The binder covers a patch of the F5/8 type C domain of Discoidin-1 subunit A, made of a short stretch of strand and the loops around it. The patch offers both backbone hydrogen bonds and aromatic side chains.

Target sequence: STQGLVQLLANAQCHLRTSTNYNGVHTQFNSALNYKNNGTNTIDGSEAWCSSIVDTNQYIVAGCEVPRTFMCVALQGRGDADQWVTSYKIRYSLDNVSWFEYRNGAAVTGVTDRNTVVNHFFDTPIRARSIAIHPLTWNGHISLRCEFYTQ

Starting minibinder, 64 residues: MIVSIEELESGLLKVINSKGQIYYVKIFKNGKLVVMYKEDDIDYVKFLPFKDNKYKEVLKEYIK

Structure prediction before any mutation:
Amino acid sequence: STQGLVQLLANAQCHLRTSTNYNGVHTQFNSALNYKNNGTNTIDGSEAWCSSIVDTNQYIVAGCEVPRTFMCVALQGRGDADQWVTSYKIRYSLDNVSWFEYRNGAAVTGVTDRNTVVNHFFDTPIRARSIAIHPLTWNGHISLRCEFYTQ
Amino acid sequence: MIVSIEELESGLLKVINSKGQIYYVKIFKNGKLVVMYKEDDIDYVKFLPFKDNKYKEVLKEYIK
């Protein structure tokens, strides 16, 4: 369980960037875990980050000003449409130049519905300044909400 | 320091600091601000919690 761990994104410890965004209301602006909008997509945006290009070259990256010890990644689908990432890989970097693939690039199981949060505890905690989710397979579209936990 | 705040639509602000940097801020009633800014042609997003509808104080501390 994530009990006793600290949310890095929710606590403003890291920032997010993405490879592509579907449009200005489908960005990582909306990627917080359990994000719900109060209206239509045209006002509060999608209940997820959504890519504009649907292929395996997409990613969302958490970047931190100081190295962090990443214990767990939480993944969630899009809350307002049948879109979710079913598997992904993790890449990370300490210096933002040399990047490494968690489990040598092996797929990590994602989610199977809109709202169930699936936590993946890393085999060994990852010490990094940046950590990226790279979707590999999906239902409907590349859309997700996420969080990263530290101790 | 913040030099202008423009409400683009309900809950969405365009904030400019004294260096001319532009920040887009979305205000959520559940006590969260989402701030987007561009640096080196990349859009970055950060989540900032706030309490009791005091988001302007948080923005003043974050946007310098």
């Amino acid at each position: 369980s994530t009990q006793g761990l600290v949310q890095l994104l929710a606590n403003a410890q890291c920032h997010l960037r993405t490879s592509t965004n579907y449009n200005g209301v489908h960005t990582q602006f909306n990627s917080a875990l359990n994000y719900k909008n109060n209206g239509t997509n045209t006002i509060d945006g999608s209940e997820a980050w959504c890519s504009s290009i649907v292929d395996t070259n997409q990613y969302i990256v958490a970047g931190c000003e100081v190295p962090r010890t990443f214990m767990c990644v939480a993944l969630q689908g899009r809350g307002d449409a049948d879109q979710w990432v079913t598997s992904y890989k993790i890449r990370y970097s300490l210096d933002n130049v040399s990047w490494f693939e968690y489990r040598n690039g092996a797929a990590v199981t994602g989610v199977t519905d809109r709202n169930t949060v699936v936590n993946h505890f890393f085999d060994t905690p990852i010490r990094a300044r940046s950590i990226a989710i790279h979707p590999l397979t999906w239902n409907g579209h590349i859309s997700l909400r996420c969080e990263f936990y530290t101790q | 320091m913040i030099v202008s705040i423009e409400e683009l639509e309900s809950g969405l602000l365009k904030v400019i600091n004294s260096k001319g940097q532009i920040y887009y801020v979305k205000i959520f009633k559940n006590g969260k601000l989402v701030v987007m800014y561009k640096e080196d042609d990349i859009d970055y997003v950060k989540f900032l919690p706030f309490k009791d509808n005091k988001y302007k104080e948080v923005l003043k501390e974050y946007i310098k």

All structures and outcomes here come from computational prediction, and real binding may differ. Each candidate carries mutations in the binder and is compared with its parent, the best design up to that point.

## Candidate 1: G11N

Gly11 sits in a binder loop with no steady target contact. What does G11N do?

Prediction: The mutation is neutral, and the parent stays. Asn11 also makes no lasting contact, which probably explains the result, although binder Lys26 and Lys29 gain contacts.

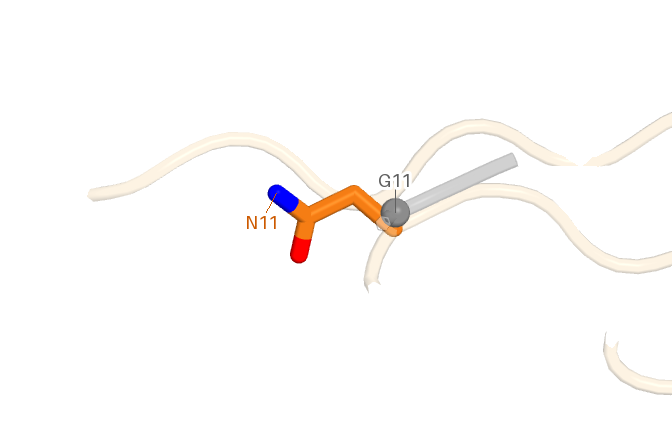
G11N, with the old residue gray and the new orange; target residues, blue in other close-ups, are too distant to be drawn. Only one of the repeated predictions is pictured each time, with dashes for its possible hydrogen bonds; only those that persist from model to model count as bonds in the text.

## Candidate 2: V34A

Val34, on binder strand 4, rests against target Phe29. How does V34A fare?

Prediction: It scores far above the start and becomes the parent. Ala34 still touches Phe29. Binder Lys26 gains a hydrogen bond to the target's Ile43 backbone, Tyr37 bonds to target His15, and Lys29 meets target Asn38, while Phe47 leaves target Leu16. The smaller side chain may let the binder settle closer around Phe29.

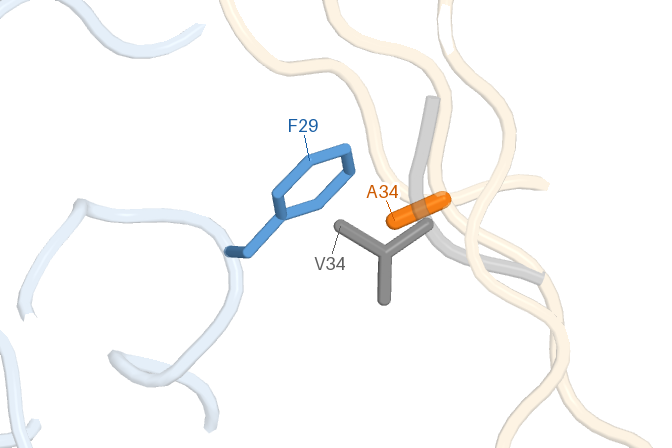
V34A beside target Phe29.

## Candidate 3: V45I

Val45, on binder strand 5, pairs its backbone with target Leu16 and lies against target Gln28 and Phe29. What follows from V45I?

Prediction: This is expected to hurt badly and is dropped. No reliable placement of the binder emerges. Perhaps the extra carbon crowds the site and disrupts the backbone pairing.

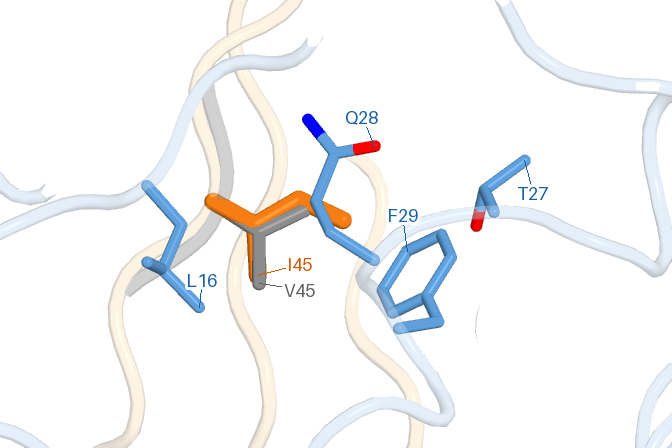
V45I with target Leu16, Thr27, Gln28 and Phe29.

## Candidate 4: M36K

Met36, on strand 4, touches target Thr27 and Phe29. What happens when M36K adds a charge?

Prediction: The effect is neutral, so Met36 stays. Lys36 keeps only the Phe29 contact, plausibly through its methionine-like hydrocarbon stem. Elsewhere the binder gains loop contacts but loses the bond from Tyr37 to target His15.

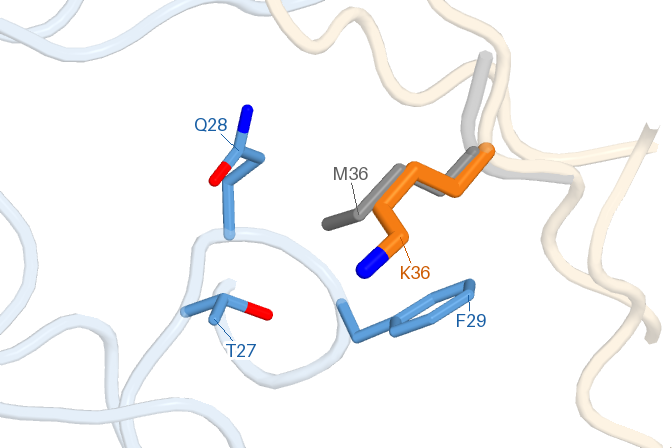
M36K with target Thr27, Gln28 and Phe29.

## Candidate 5: E9Q, Y24I, Y44G

Binder Glu9 (strand 1) touches target Ile43, Tyr24 (strand 3) grazes target Phe29, and Tyr44 (strand 5) lies on target His15 and Arg17. What do E9Q, Y24I and Y44G do together?

Prediction: The set is strongly deleterious and is discarded. The binder's position becomes uncertain. Losing the Tyr44 ring is a plausible cause, but this candidate cannot separate the mutations.

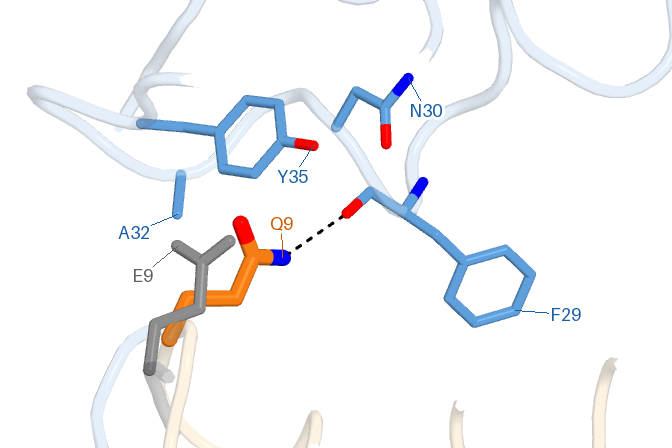
E9Q, with the parent overlaid on the new pose, near target Phe29, Asn30, Ala32 and Tyr35.

## Candidate 6: A34I

Ala34 of strand 4 contacts target Phe29. How does A34I compare?

Prediction: It scores far below the parent, which is retained. No dependable complex forms in the model. Alanine ranks above both valine and isoleucine, suggesting little room beside Phe29.

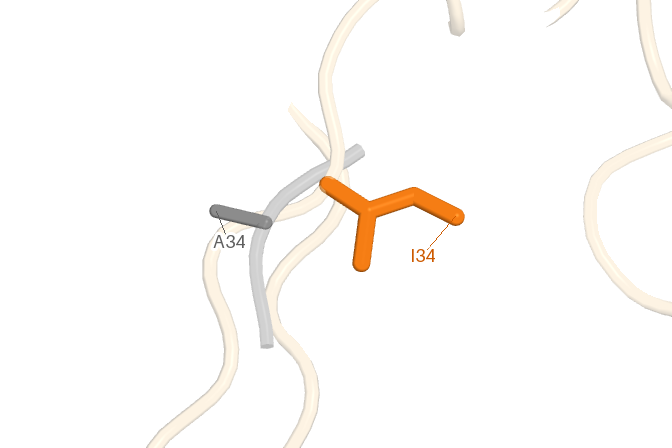
A34I, with the parent overlaid on the new pose and no target residue near enough to draw.

## Candidate 7: Y44L

Binder Tyr44 covers His15 and Arg17 on the target strand. What is the effect of Y44L?

Prediction: It scores level with the parent and is not adopted. Leu44 covers the same residues, so an aromatic ring seems unnecessary. Among other shifts, binder Lys46 gains a salt bridge to target Glu65, while binder Lys26 and Tyr37 lose hydrogen bonds.

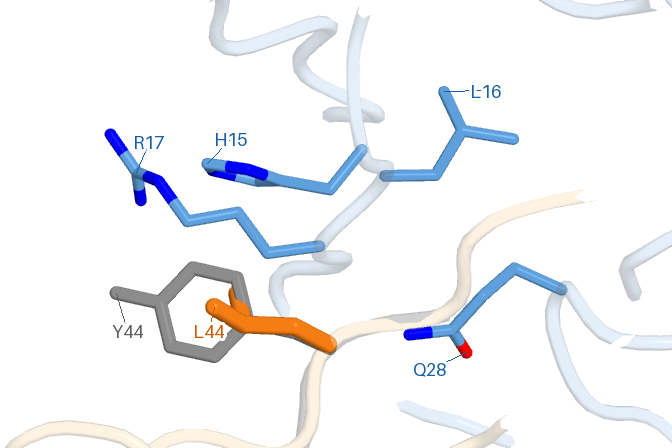
Y44L with target His15, Leu16, Arg17 and Gln28.

## Candidate 8: E9Q, F28R, Y44A

Binder Glu9 meets target Ile43, Phe28 (strand 3) leans on target Tyr35, and Tyr44 spans target His15 and Arg17. What comes of combining E9Q, F28R and Y44A?

Prediction: The combination is expected to hurt greatly and is set aside. Its docking is unresolved. Removing two aromatic rings may cost too much packing, though no single mutation can be blamed.

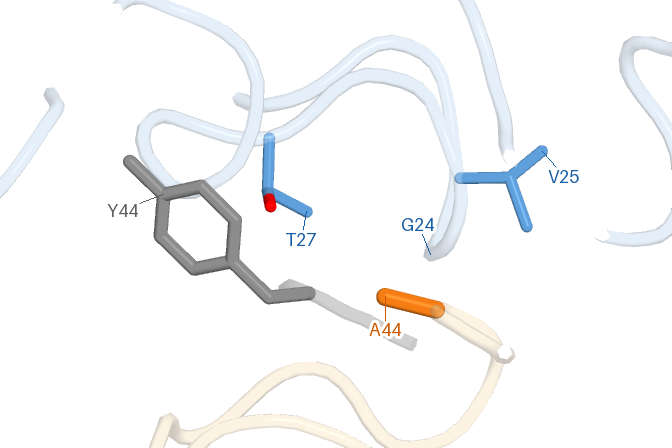
Y44A, with the parent overlaid on the new pose, near target Gly24, Val25 and Thr27.

## Candidate 9: Y44G

What does Y44G do alone, removing the binder side chain that lies over target His15 and Arg17?

Prediction: It is strongly deleterious, and Tyr44 stays. The binder cannot be placed reliably, so this mutation could account for candidate 5. Since leucine is tolerated, the likely problems are lost bulk and glycine's flexibility within a strand.

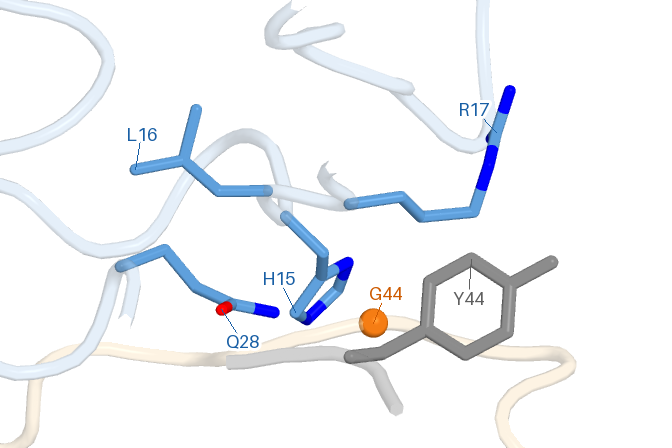
Y44G with target His15, Leu16, Arg17 and Gln28.

## Candidate 10: E9Y, A34Y, V45D

Binder Glu9 touches target Ile43, while Ala34 and Val45 both meet target Phe29, and Val45 also pairs with target Leu16. How do E9Y, A34Y and V45D fare?

Prediction: They score far below the parent and are dropped. The modelled arrangement is unreliable. A large ring at 34 or a buried charge at 45 could each be responsible.

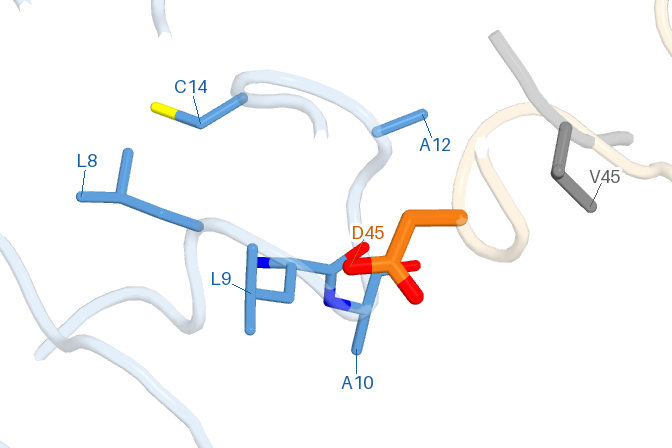
V45D, with the parent overlaid on the new pose, near target Leu8, Leu9, Ala10, Ala12 and Cys14.

## Candidate 11: S10M

Ser10, in a binder loop, only brushes target Ile43. What does S10M change?

Prediction: The mutation is neutral and is not kept. Met10 bonds to target Asn41 through its backbone, and binder Glu9 gains contacts with target Asn41 and Thr42. Binder Lys26 loses its bond to the target's Asp44 backbone, possibly offsetting these gains.

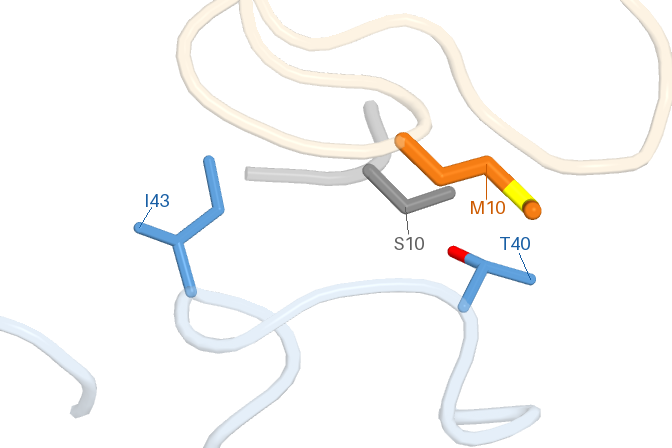
S10M with target Thr40 and Ile43.

## Candidate 12: V45H

Binder Val45 bonds to target Leu16 and nestles against target Gln28 and Phe29. What happens with V45H?

Prediction: It is expected to hurt severely, so valine remains. No trustworthy binding mode appears. Histidine's polar ring probably fits poorly in a space suited to valine.

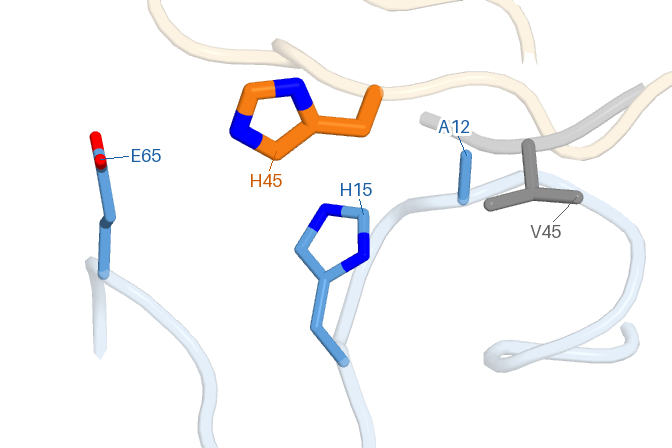
V45H, with the parent overlaid on the new pose, near target Ala12, His15 and Glu65.

## Candidate 13: S10K, K26I, F28Q

Binder Ser10 skims target Ile43, and Phe28 touches target Tyr35. Lys26, on strand 3, contacts target Phe29 and bonds to the backbone of target Ile43 and Asp44. What do S10K, K26I and F28Q do together?

Prediction: The set is beneficial and gives the new parent. Ile26 sits against Phe29 and Ile43, a nonpolar match, while Gln28 keeps the Tyr35 contact and bonds to the Phe29 backbone. The Lys10 backbone bonds to target Asn41, and binder Glu9 engages target Asn41 and Thr42. Contacts with target Thr27 and Leu9 are lost. Neutral S10M makes similar loop contacts, hinting that strand 3 matters more, but no mutation is isolated.

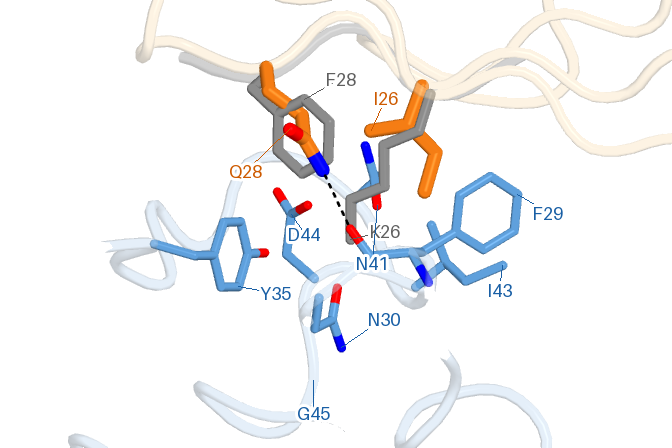
K26I and F28Q among target residues including Phe29, Tyr35, Ile43 and Asp44.

## Candidate 14: V45I

In this parent, Val45 still meets target Leu16, Gln28 and Phe29. How does V45I fare here?

Prediction: It again scores far below its parent and is rejected. With the binder's placement uncertain in both backgrounds, a tight local fit seems likely.

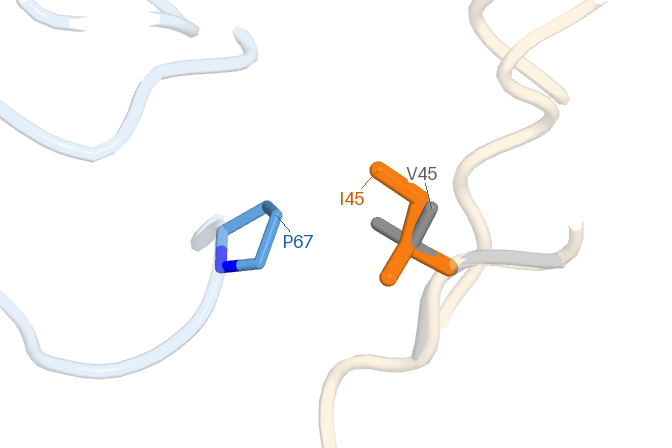
V45I, with the parent overlaid on the new pose, near target Pro67.

## Candidate 15: K32L

Lys32, on binder strand 4, lies against target Ala10. What does K32L do?

Prediction: It is expected to help and is carried forward. Leu32 keeps the Ala10 contact, and binder Phe47 regains target Leu9. Leucine probably suits this nonpolar patch better than a charged side chain does.

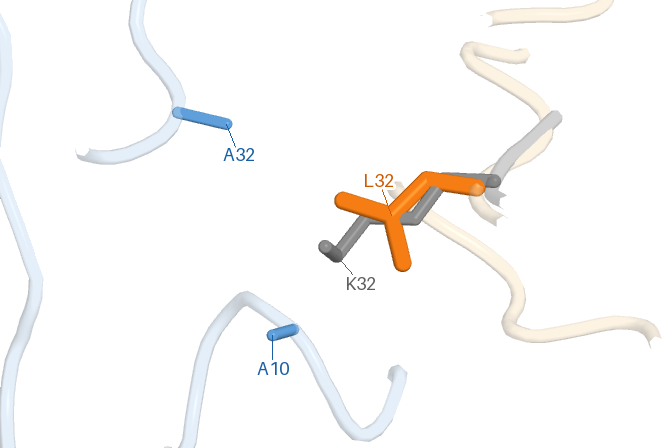
K32L with target Ala10 and Ala32.

## Candidate 16: E9Q, Y24I, Y44G

Binder Glu9 now touches target Asn41 and bonds to target Thr42. Tyr24 grazes target Phe29, and Tyr44 covers target His15 and Arg17. What do E9Q, Y24I and Y44G do in this parent?

Prediction: They are deleterious and are not kept, though the drop is smaller than in candidate 5. Gln9 retains the hydrogen bonds and Ile24 still grazes Phe29, but Gly44 makes only glancing contacts. Binder Met36 leaves Phe29, and Tyr37 touches His15 without bonding to it. Candidate 9 points to Y44G as the likely cause, perhaps cushioned by the improvements elsewhere.

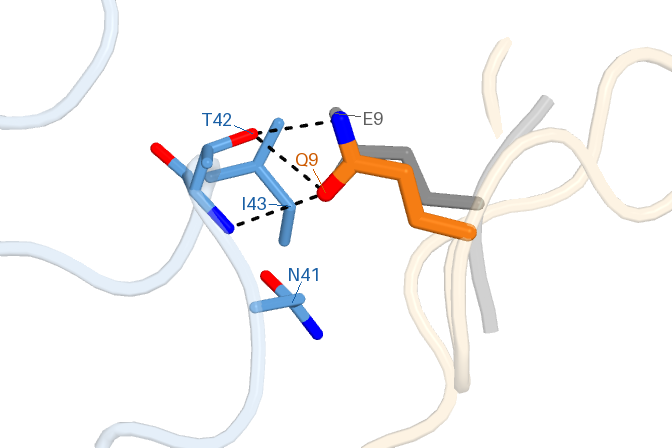
E9Q with target Asn41, Thr42 and Ile43.

## What the predictions favor

The best design is candidate 15, which carries S10K, K26I, F28Q, K32L and V34A and scores far above the start.

Final sequence: MIVSIEELEKGLLKVINSKGQIYYVIIQKNGLLAVMYKEDDIDYVKFLPFKDNKYKEVLKEYIK

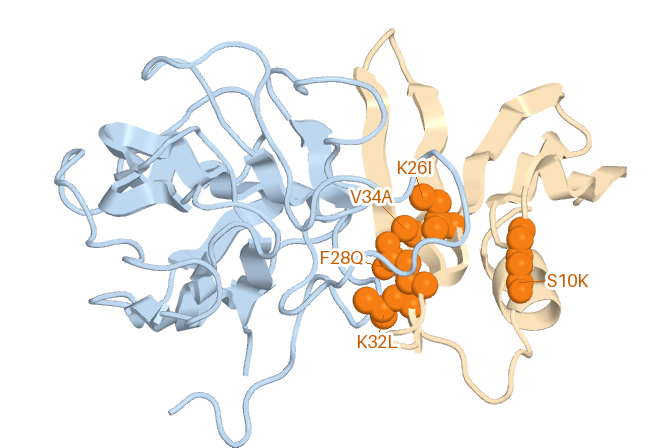
The final complex, with the target pale blue, the binder pale orange and side chains that differ from the start as orange spheres.

The modelled interface rests on binder strand 5, where Val45 and Phe47 pair with the backbones of target Leu16 and Ala12, and on a cluster of side chains around target Phe29. The predictions favor valine at binder position 45, a small alanine at 34, and a substantial side chain such as tyrosine or leucine at 44 to cover target His15 and Arg17.

They also favor leucine at 32 beside target Ala10 and, as a set, Lys10, nonpolar Ile26 and hydrogen-bonding Gln28. Binder positions 10, 11 and 36 tolerate the single mutations tried. The changes to avoid are added bulk at 34, glycine at 44, and larger or polar residues at 45, where even isoleucine is predicted to be strongly deleterious.